Biochemist: The target is pyrimidine/purine nucleoside phosphorylase from Leptonema illini: MEHFDNVRLVPKANIYDGGKCVSHTFYSEDWKKKTAGVMFPATHHFNTEEPERMDVIEGQCRVRLAGETDWKEYQKGEFFDVPGHSSFDIEIIETMHYICHFG

The starting nanobody, numbered sequentially along its chain, is: QVQLQESGGGLVQAGGSLKLSCTASGLTSTILSRGWFRQIARKKREFVASIHVSDGITNYLDSVKGRFIISRDDAKNTLYLQMNSLKPEDTAVYYCAALDVYDENGHNKSRIYWGQGTQVTVSS

Computed backbone of the complex, before any changes:
């Protein structure tokens, strides 16, 4: 995994689902929005405004996008894309570390 | 409300210099960074340089490193871009920008404020 240099990190964390998903927002050198986060074992539902790419850094999950009936599994080194103005369900099988890219 | 106004653009020969200014009003305490972007004809707006409000750390587009210098005068709410060793490839509309990051109902939200732009034309 590449690291991020010279980012603008927002100290206040984003906390979802009672602490089962926690992330920090940061902005890359060119002001692109990203989050670095952890999702613990649970099933989560998220809505999107901008398109998102979720890079799986560690762990394992399965994802079902809005309008789909089947779940797809993802693990370390894989990624999935979610359209903007949409949603997805995600089940965390092993605690997942991730990077989310917005836009 | 935040307003940004650029000045200092113009026509300059390759190898020459220009200094852009951006005056600001209405900046809030949630502005994290100020910067410059440019738009080359028929291309997307691209990042050029930024400076962090709190600690003054600067970032530059690789192709302008060593030639462009971002600076600020906090007392005048003015941001500058000193552009040296200009190349025809630097021809663009330059926009002053401010990155606002704020909390809304427990969520981190962001917004970029933009100026109107100033034309820089570098002739060969």
């Amino acid at each position: 995994m590449e690291h991020f240099d010279n980012v603008r990190l927002v100290p206040k964390a984003n906390i979802y689902d009672g602490g089962k998903c926690v992330s920090h927002t940061f902005y890359s050198e060119d002001w692109k929005k990203k989050t670095a986060g952890v999702m613990f074992p649970a099933t989560h539902h998220f809505n999107t405004e901008e398109p998102e790419r979720m890079d799986v850094i560690e762990g394992q999950c399965r994802v079902r996008l809005a309008g789909e009936t089947d779940w797809k599994e993802y693990q370390k080194g894989e990624f999935f894309d979610v359209p903007g103005h949409s949603s997805f369900d995600i089940e965390i099988i092993e605690t997942m570390h991730y990077i989310c890219h917005f836009g | 409300q935040v307003q940004l106004q650029e000045s200092g653009g113009g026509l300059v020969q390759a190898g020459g210099s220009l200094k852009l200014s951006c005056t600001a009003s209405g900046l809030t305490s949630t502005i994290l960074s100020r910067g410059w972007f440019r738009q080359i004809a028929r291309k997307k707006r691209e990042f050029v340089a930024s400076i962090h409000v709190s600690d003054g750390i600067t970032n530059y587009l690789d192709s302008v490193k060593g030639r462009f210098i971002i600076s600020r005068d906090d007392a005048k709410n003015t941001l500058y871009l000193q552009m040296n060793s200009l190349k025809p490839e630097d021809t663009a509309v330059y926009y002053c920008a401010a990155l606002d990051v704020y909390d809304e109902n427990g969520h981190n939200k962001s917004r970029i404020y933009w100026g109107q732009g100033t034309q820089v034309t570098v002739s060969s």

Structural biologist: The structures, and whether each change helps, hurts or preserves binding, are computed rather than measured.

Biochemist: What happens to binding with L to F at position 99 and S to H at position 110?

Structural biologist: Predicted binding is roughly unchanged, so the starting design stays. In CDR3, F99 keeps leucine's contacts with target Y27 and W31, while H110 reaches target K33 but loses serine's hydrogen bond to Y27. Elsewhere, contacts with target R8 and K12 are lost.

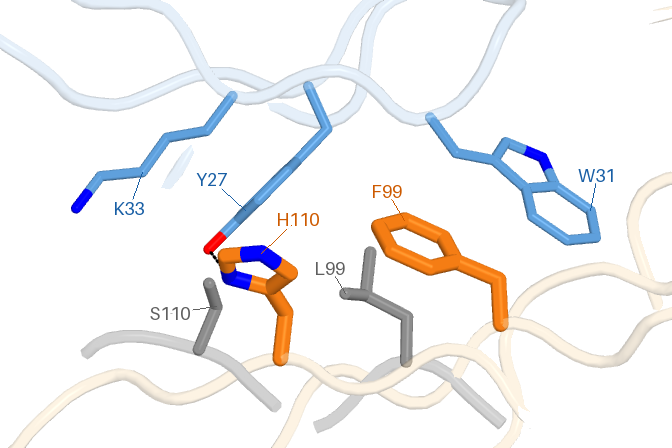
L to F at position 99 and S to H at position 110, old side chains gray and new orange, with target Y27, W31 and K33 in blue. These views use one predicted model apiece and draw its polar contacts as dashes; only those that persist from model to model count as bonds in the text.

Biochemist: Should S to I at position 110 alone bind worse than the starting design?

Structural biologist: No, it is predicted to bind better, and becomes the current lead. Isoleucine gives up the hydrogen bond but lies against target Y27 and K33, and binder H107 gains contacts with target N14 and I15. The loop may simply sit better.

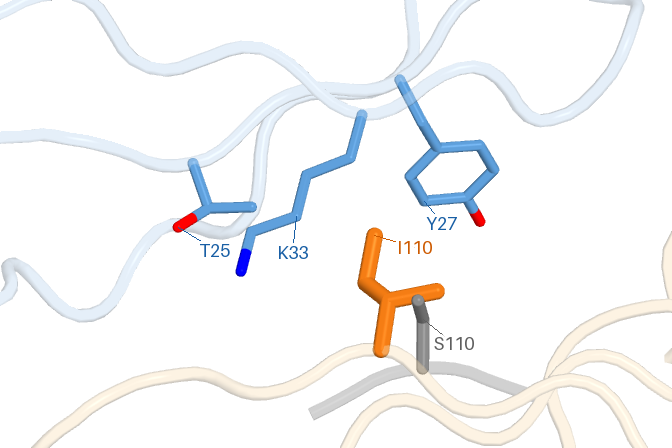
S to I at position 110, with target T25, Y27 and K33.

Biochemist: Would H to R at position 52 and L to A at position 99 strengthen the grip?

Structural biologist: No, the predicted grip is far weaker, and no reliable bound arrangement emerges. Arginine might repel target R8, which histidine touches, and alanine probably cannot cover target Y27 and W31 as leucine does.

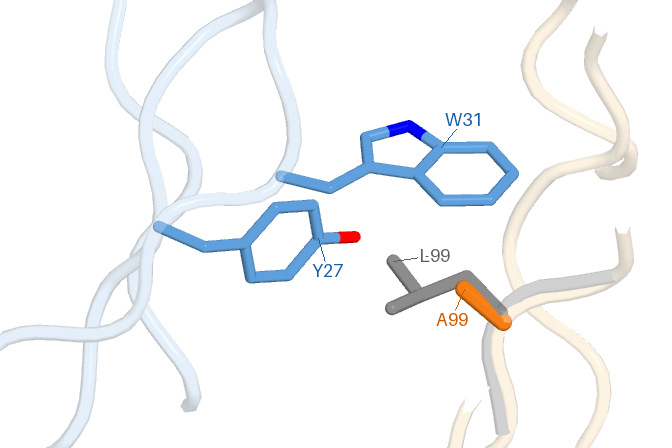
L to A at position 99, overlaid on the earlier design's pose, with target Y27 and W31.

Biochemist: What happens with S to A at position 33 and D to Y at position 103?

Structural biologist: Predicted binding improves, and both carry forward. Binder A33 touches target W31 as serine did. Y103 still rests on target K12, trading the salt bridge for a hydrogen bond to the A13 backbone. Binder G106 also pairs backbones with target I15. Neither change can be credited alone.

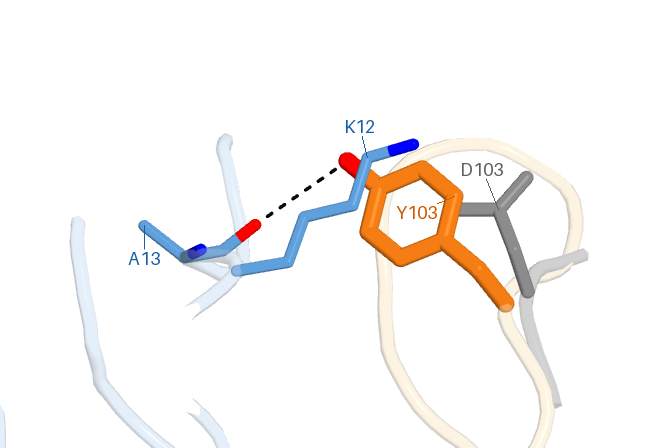
D to Y at position 103, with target K12 and A13.

Biochemist: Should A to T at position 97 with I to R at position 110 bind worse than the current lead?

Structural biologist: Yes, far worse in the prediction, which cannot place this candidate with confidence. Threonine may crowd target W31, which alanine touches, and arginine would bring positive charge beside target K33.

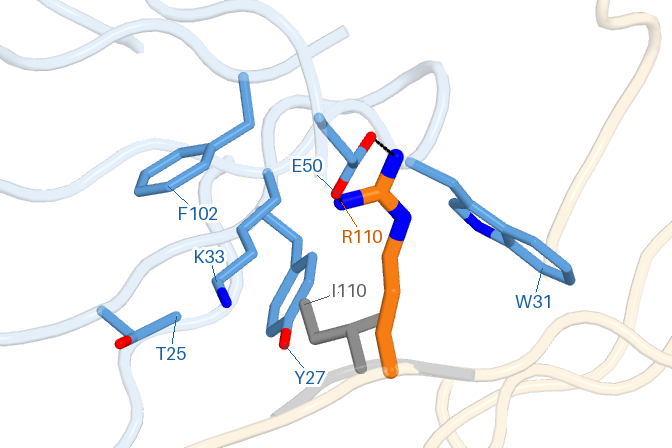
I to R at position 110, with target Y27, W31, K33 and E50.

Biochemist: Would Y to W at position 102 and I to D at position 110 tighten the hold?

Structural biologist: Yes, modelled binding strengthens, making this the current lead. Binder D110 keeps the packing, restores the hydrogen bond to target Y27 and forms a salt bridge with K33, plausibly outweighing the like charge of nearby target E50. Neither residue at 102 steadily contacts the target, though an indirect contribution is possible.

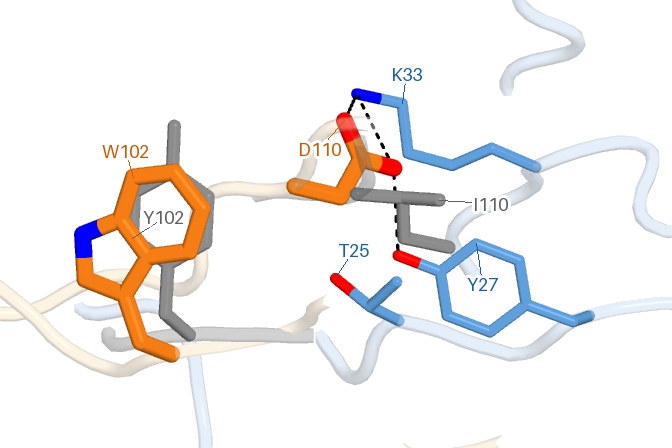
Y to W at position 102 and I to D at position 110, with target T25, Y27 and K33.

Biochemist: What if we go with G to V at position 35 and D to N at position 110?

Structural biologist: Predicted binding gets much weaker. Neutral asparagine keeps the hydrogen bond to target Y27 but loses the K33 salt bridge. Valine presses on target W31, which glycine only grazes, and binder F37 loses that ring. Lost charge or crowding could be responsible.

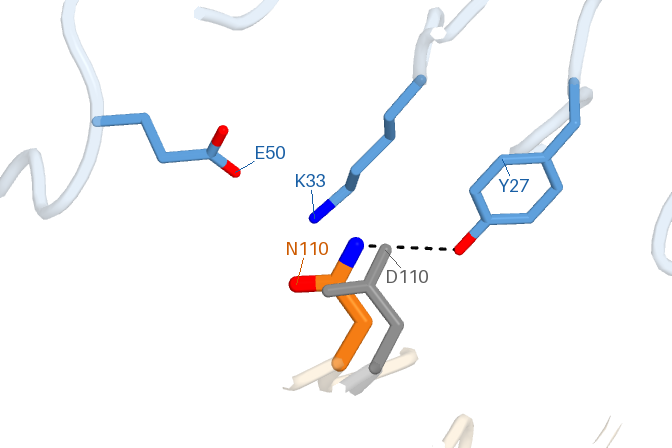
D to N at position 110, with target Y27, K33 and E50.

Biochemist: Should we expect worse binding from N to G at position 108?

Structural biologist: Yes, it is computed to be far worse. The binder's backbone still bonds to target N14, but the side-chain hydrogen bonds to N14 and the K12 backbone vanish. As the only change, it suggests that this amide anchors CDR3.

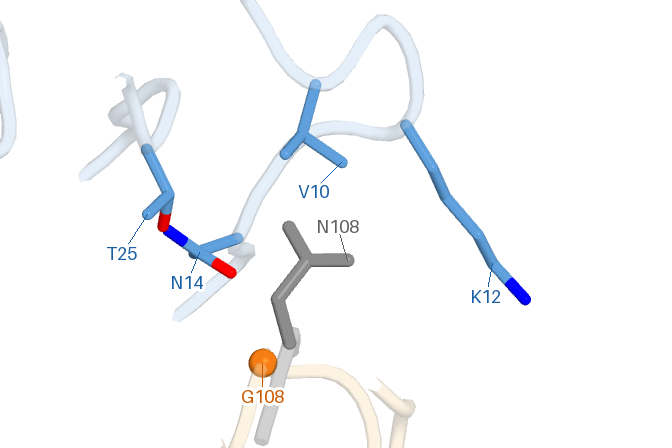
N to G at position 108, with target K12 and N14.

Biochemist: Would H to I at position 52 and Y to D at position 103 strengthen binding?

Structural biologist: No, predicted binding falls sharply. Isoleucine touches target R8 without histidine's hydrogen bond, and aspartate touches target K12 without tyrosine's bond to A13. The backbone pairing with target I15 also goes, and binder N108's new contacts apparently cannot compensate.

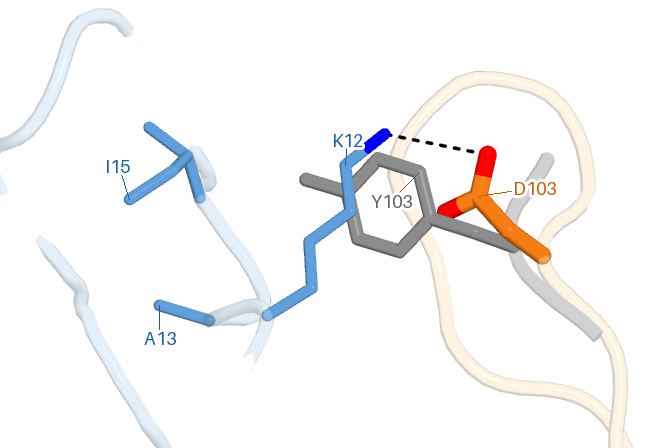
Y to D at position 103, with target K12, A13 and I15.

Biochemist: What happens with S to R at position 50 and N to S at position 108?

Structural biologist: Modelled binding weakens greatly. Arginine stays on target W31 and adds hydrogen bonds to the N6 and S28 backbones. Serine bonds to target T25 but, like glycine, loses asparagine's side-chain bonds to K12 and N14, which may outweigh those gains.

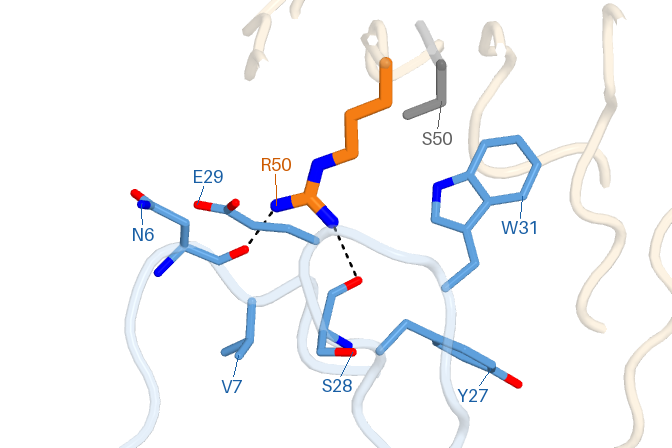
S to R at position 50, with target N6, S28, E29 and W31.

Biochemist: Should H to R at position 107 bind worse than the current lead?

Structural biologist: No, it is predicted to be about the same, so the lead stays. Arginine keeps histidine's contact with target Y16 and drops the one with N14, apparently at little cost.

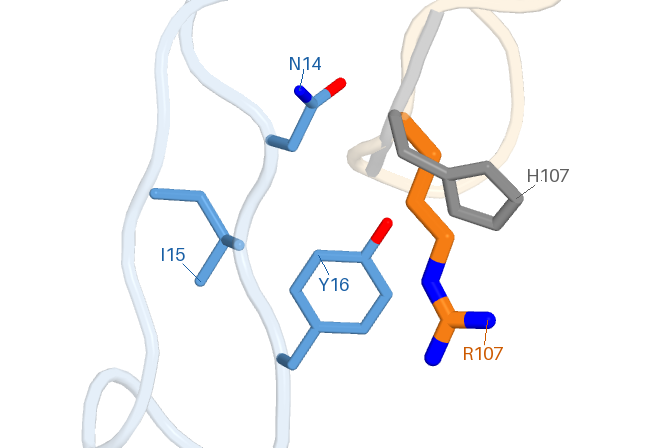
H to R at position 107, with target N14, I15 and Y16.

Biochemist: Would R to H at position 34 and G to T at position 35 improve the grip?

Structural biologist: No, the computed grip is much weaker. Both original residues only brush target W31; threonine still does, while histidine makes no lasting contact. Those small differences explain little, though binder L32 also loses target R8 and Y27, suggesting that CDR1 shifts.

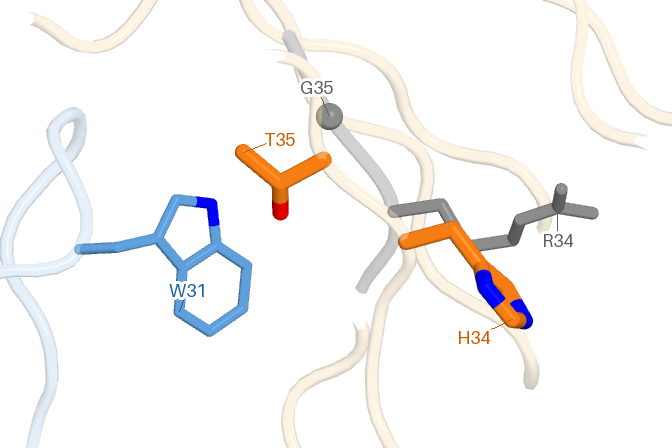
R to H at position 34 and G to T at position 35, with target W31.

Biochemist: What happens with H to Y at position 52, H to R at position 107 and R to E at position 111?

Structural biologist: Predicted binding improves, and all three enter the current lead. Y52 lies against target R8 without histidine's hydrogen bond. R107 keeps target Y16 and now bonds to the I15 backbone. Position 111 has no stable target contact before or after. Since the change at 107 alone was neutral, the contacts leave the gain unexplained.

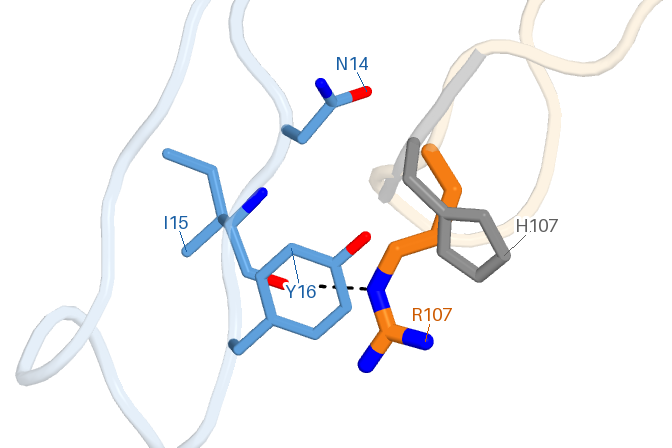
H to R at position 107, with target N14, I15 and Y16.

Biochemist: Should Y to R at position 52 with G to D at position 106 bind worse?

Structural biologist: Yes, the prediction is worse. Aspartate preserves the backbone pairing with target I15 and adds packing there. Arginine, however, puts positive charge beside target R8, whose salt bridge with binder D55 disappears, so repulsion is a plausible cause.

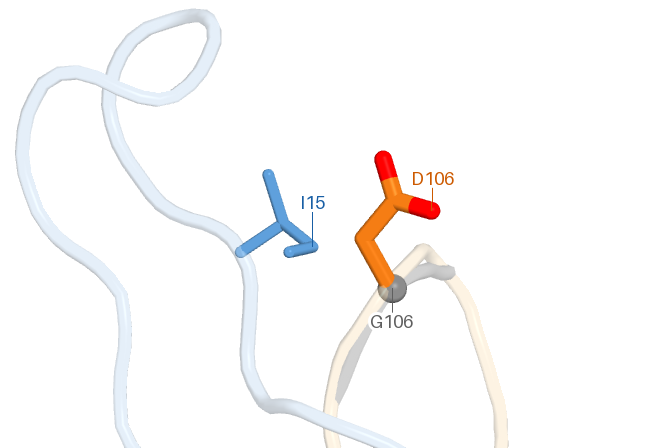
G to D at position 106, with target I15.

Biochemist: Would Y to W at position 52 and R to S at position 107 strengthen the hold?

Structural biologist: No, predicted binding stays roughly where it is, and neither is kept. Tryptophan retains target R8 and reaches W31, while serine touches target N14 and Y16 but loses the I15 bond. Both may be tolerated, or their effects may cancel.

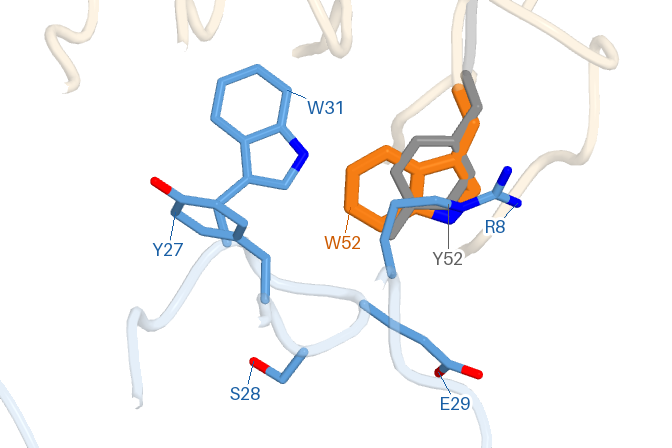
Y to W at position 52, with target R8, Y27 and W31.

Biochemist: What about L to F at position 32, N to D at position 59 and A to D at position 97?

Structural biologist: Computed binding drops steeply. F32 keeps leucine's contacts with target R8 and Y27. D59 loses the hydrogen bond to target N6 and faces negatively charged E29, while D97 sets a charge against target W31. Either aspartate could be costly.

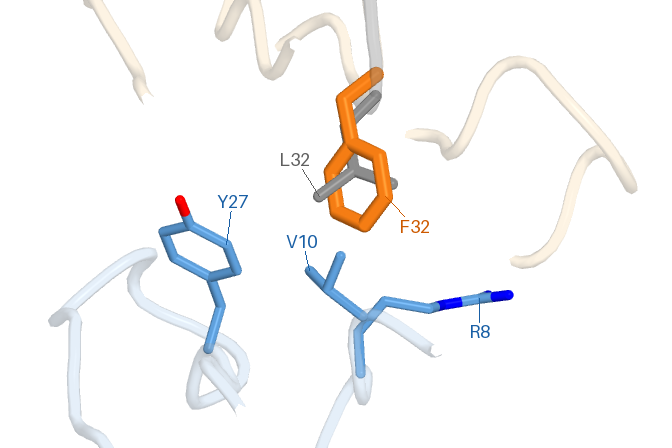
L to F at position 32, with target R8, V10 and Y27.

Biochemist: Should a candidate with Y to L at position 52, A to G at position 98 and I to S at position 112 bind worse?

Structural biologist: Yes, it is expected to bind far worse. Leucine still meets target R8, and position 98 still only skims target W31. Serine loses isoleucine's packing against W31, perhaps exposing that ring, though its effect is not isolated.

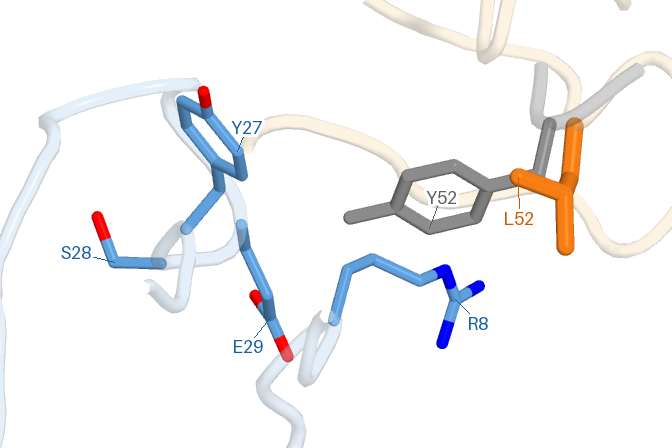
Y to L at position 52, with target R8, Y27 and E29.

Biochemist: Would Y to A at position 52 and Y to F at position 103 strengthen the grip?

Structural biologist: No, the predicted grip weakens. Alanine scarcely reaches target R8. Phenylalanine stays on target K12 but, lacking the hydroxyl, loses the bond to the A13 backbone. Either loss could matter.

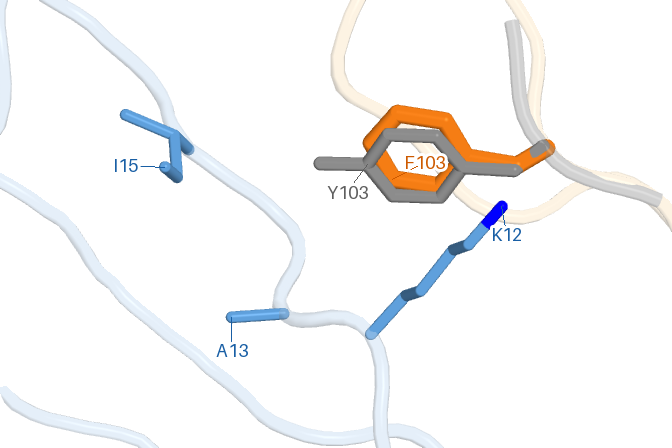
Y to F at position 103, with target K12, A13 and I15.

Biochemist: Which design comes out best overall?

Structural biologist: The current lead, predicted to bind far better than the start, with a confidently modelled interface. It carries A33, Y52, W102, Y103, R107, D110 and E111: QVQLQESGGGLVQAGGSLKLSCTASGLTSTILARGWFRQIARKKREFVASIYVSDGITNYLDSVKGRFIISRDDAKNTLYLQMNSLKPEDTAVYYCAALDVWYENGRNKDEIYWGQGTQVTVSS

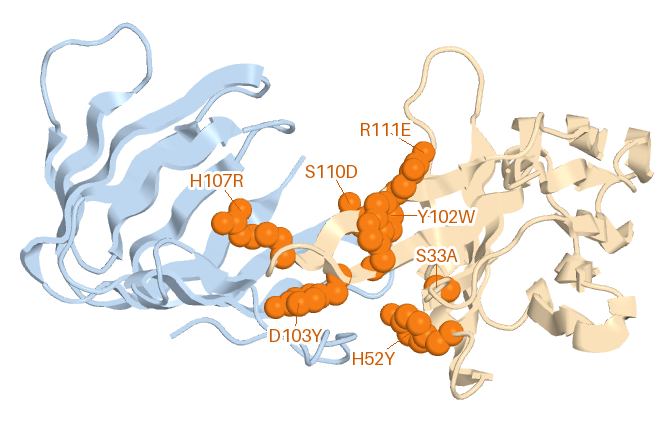
The whole final complex, target pale blue and binder pale orange, with side chains that differ from the start as orange spheres.

Biochemist: So what does this target want from a binder?

Structural biologist: The predictions favor uncharged, mostly nonpolar surroundings for target W31, supplied by binder A33, F37, A97, L99 and I112. Along target K12 to I15, they favor hydrogen bonds from binder Y103, the G106 backbone and, on the clearest evidence, N108. They also favor aspartate at 110 facing target Y27 and K33, and an aromatic ring at 52 against target R8, with binder D55 as its charge partner.

They disfavor like charges beside target R8, E29 or K33, charge against W31, larger residues at binder position 35, and trimming positions 99, 108 or 112. Most of those cautions come from combined changes, so they remain inferences.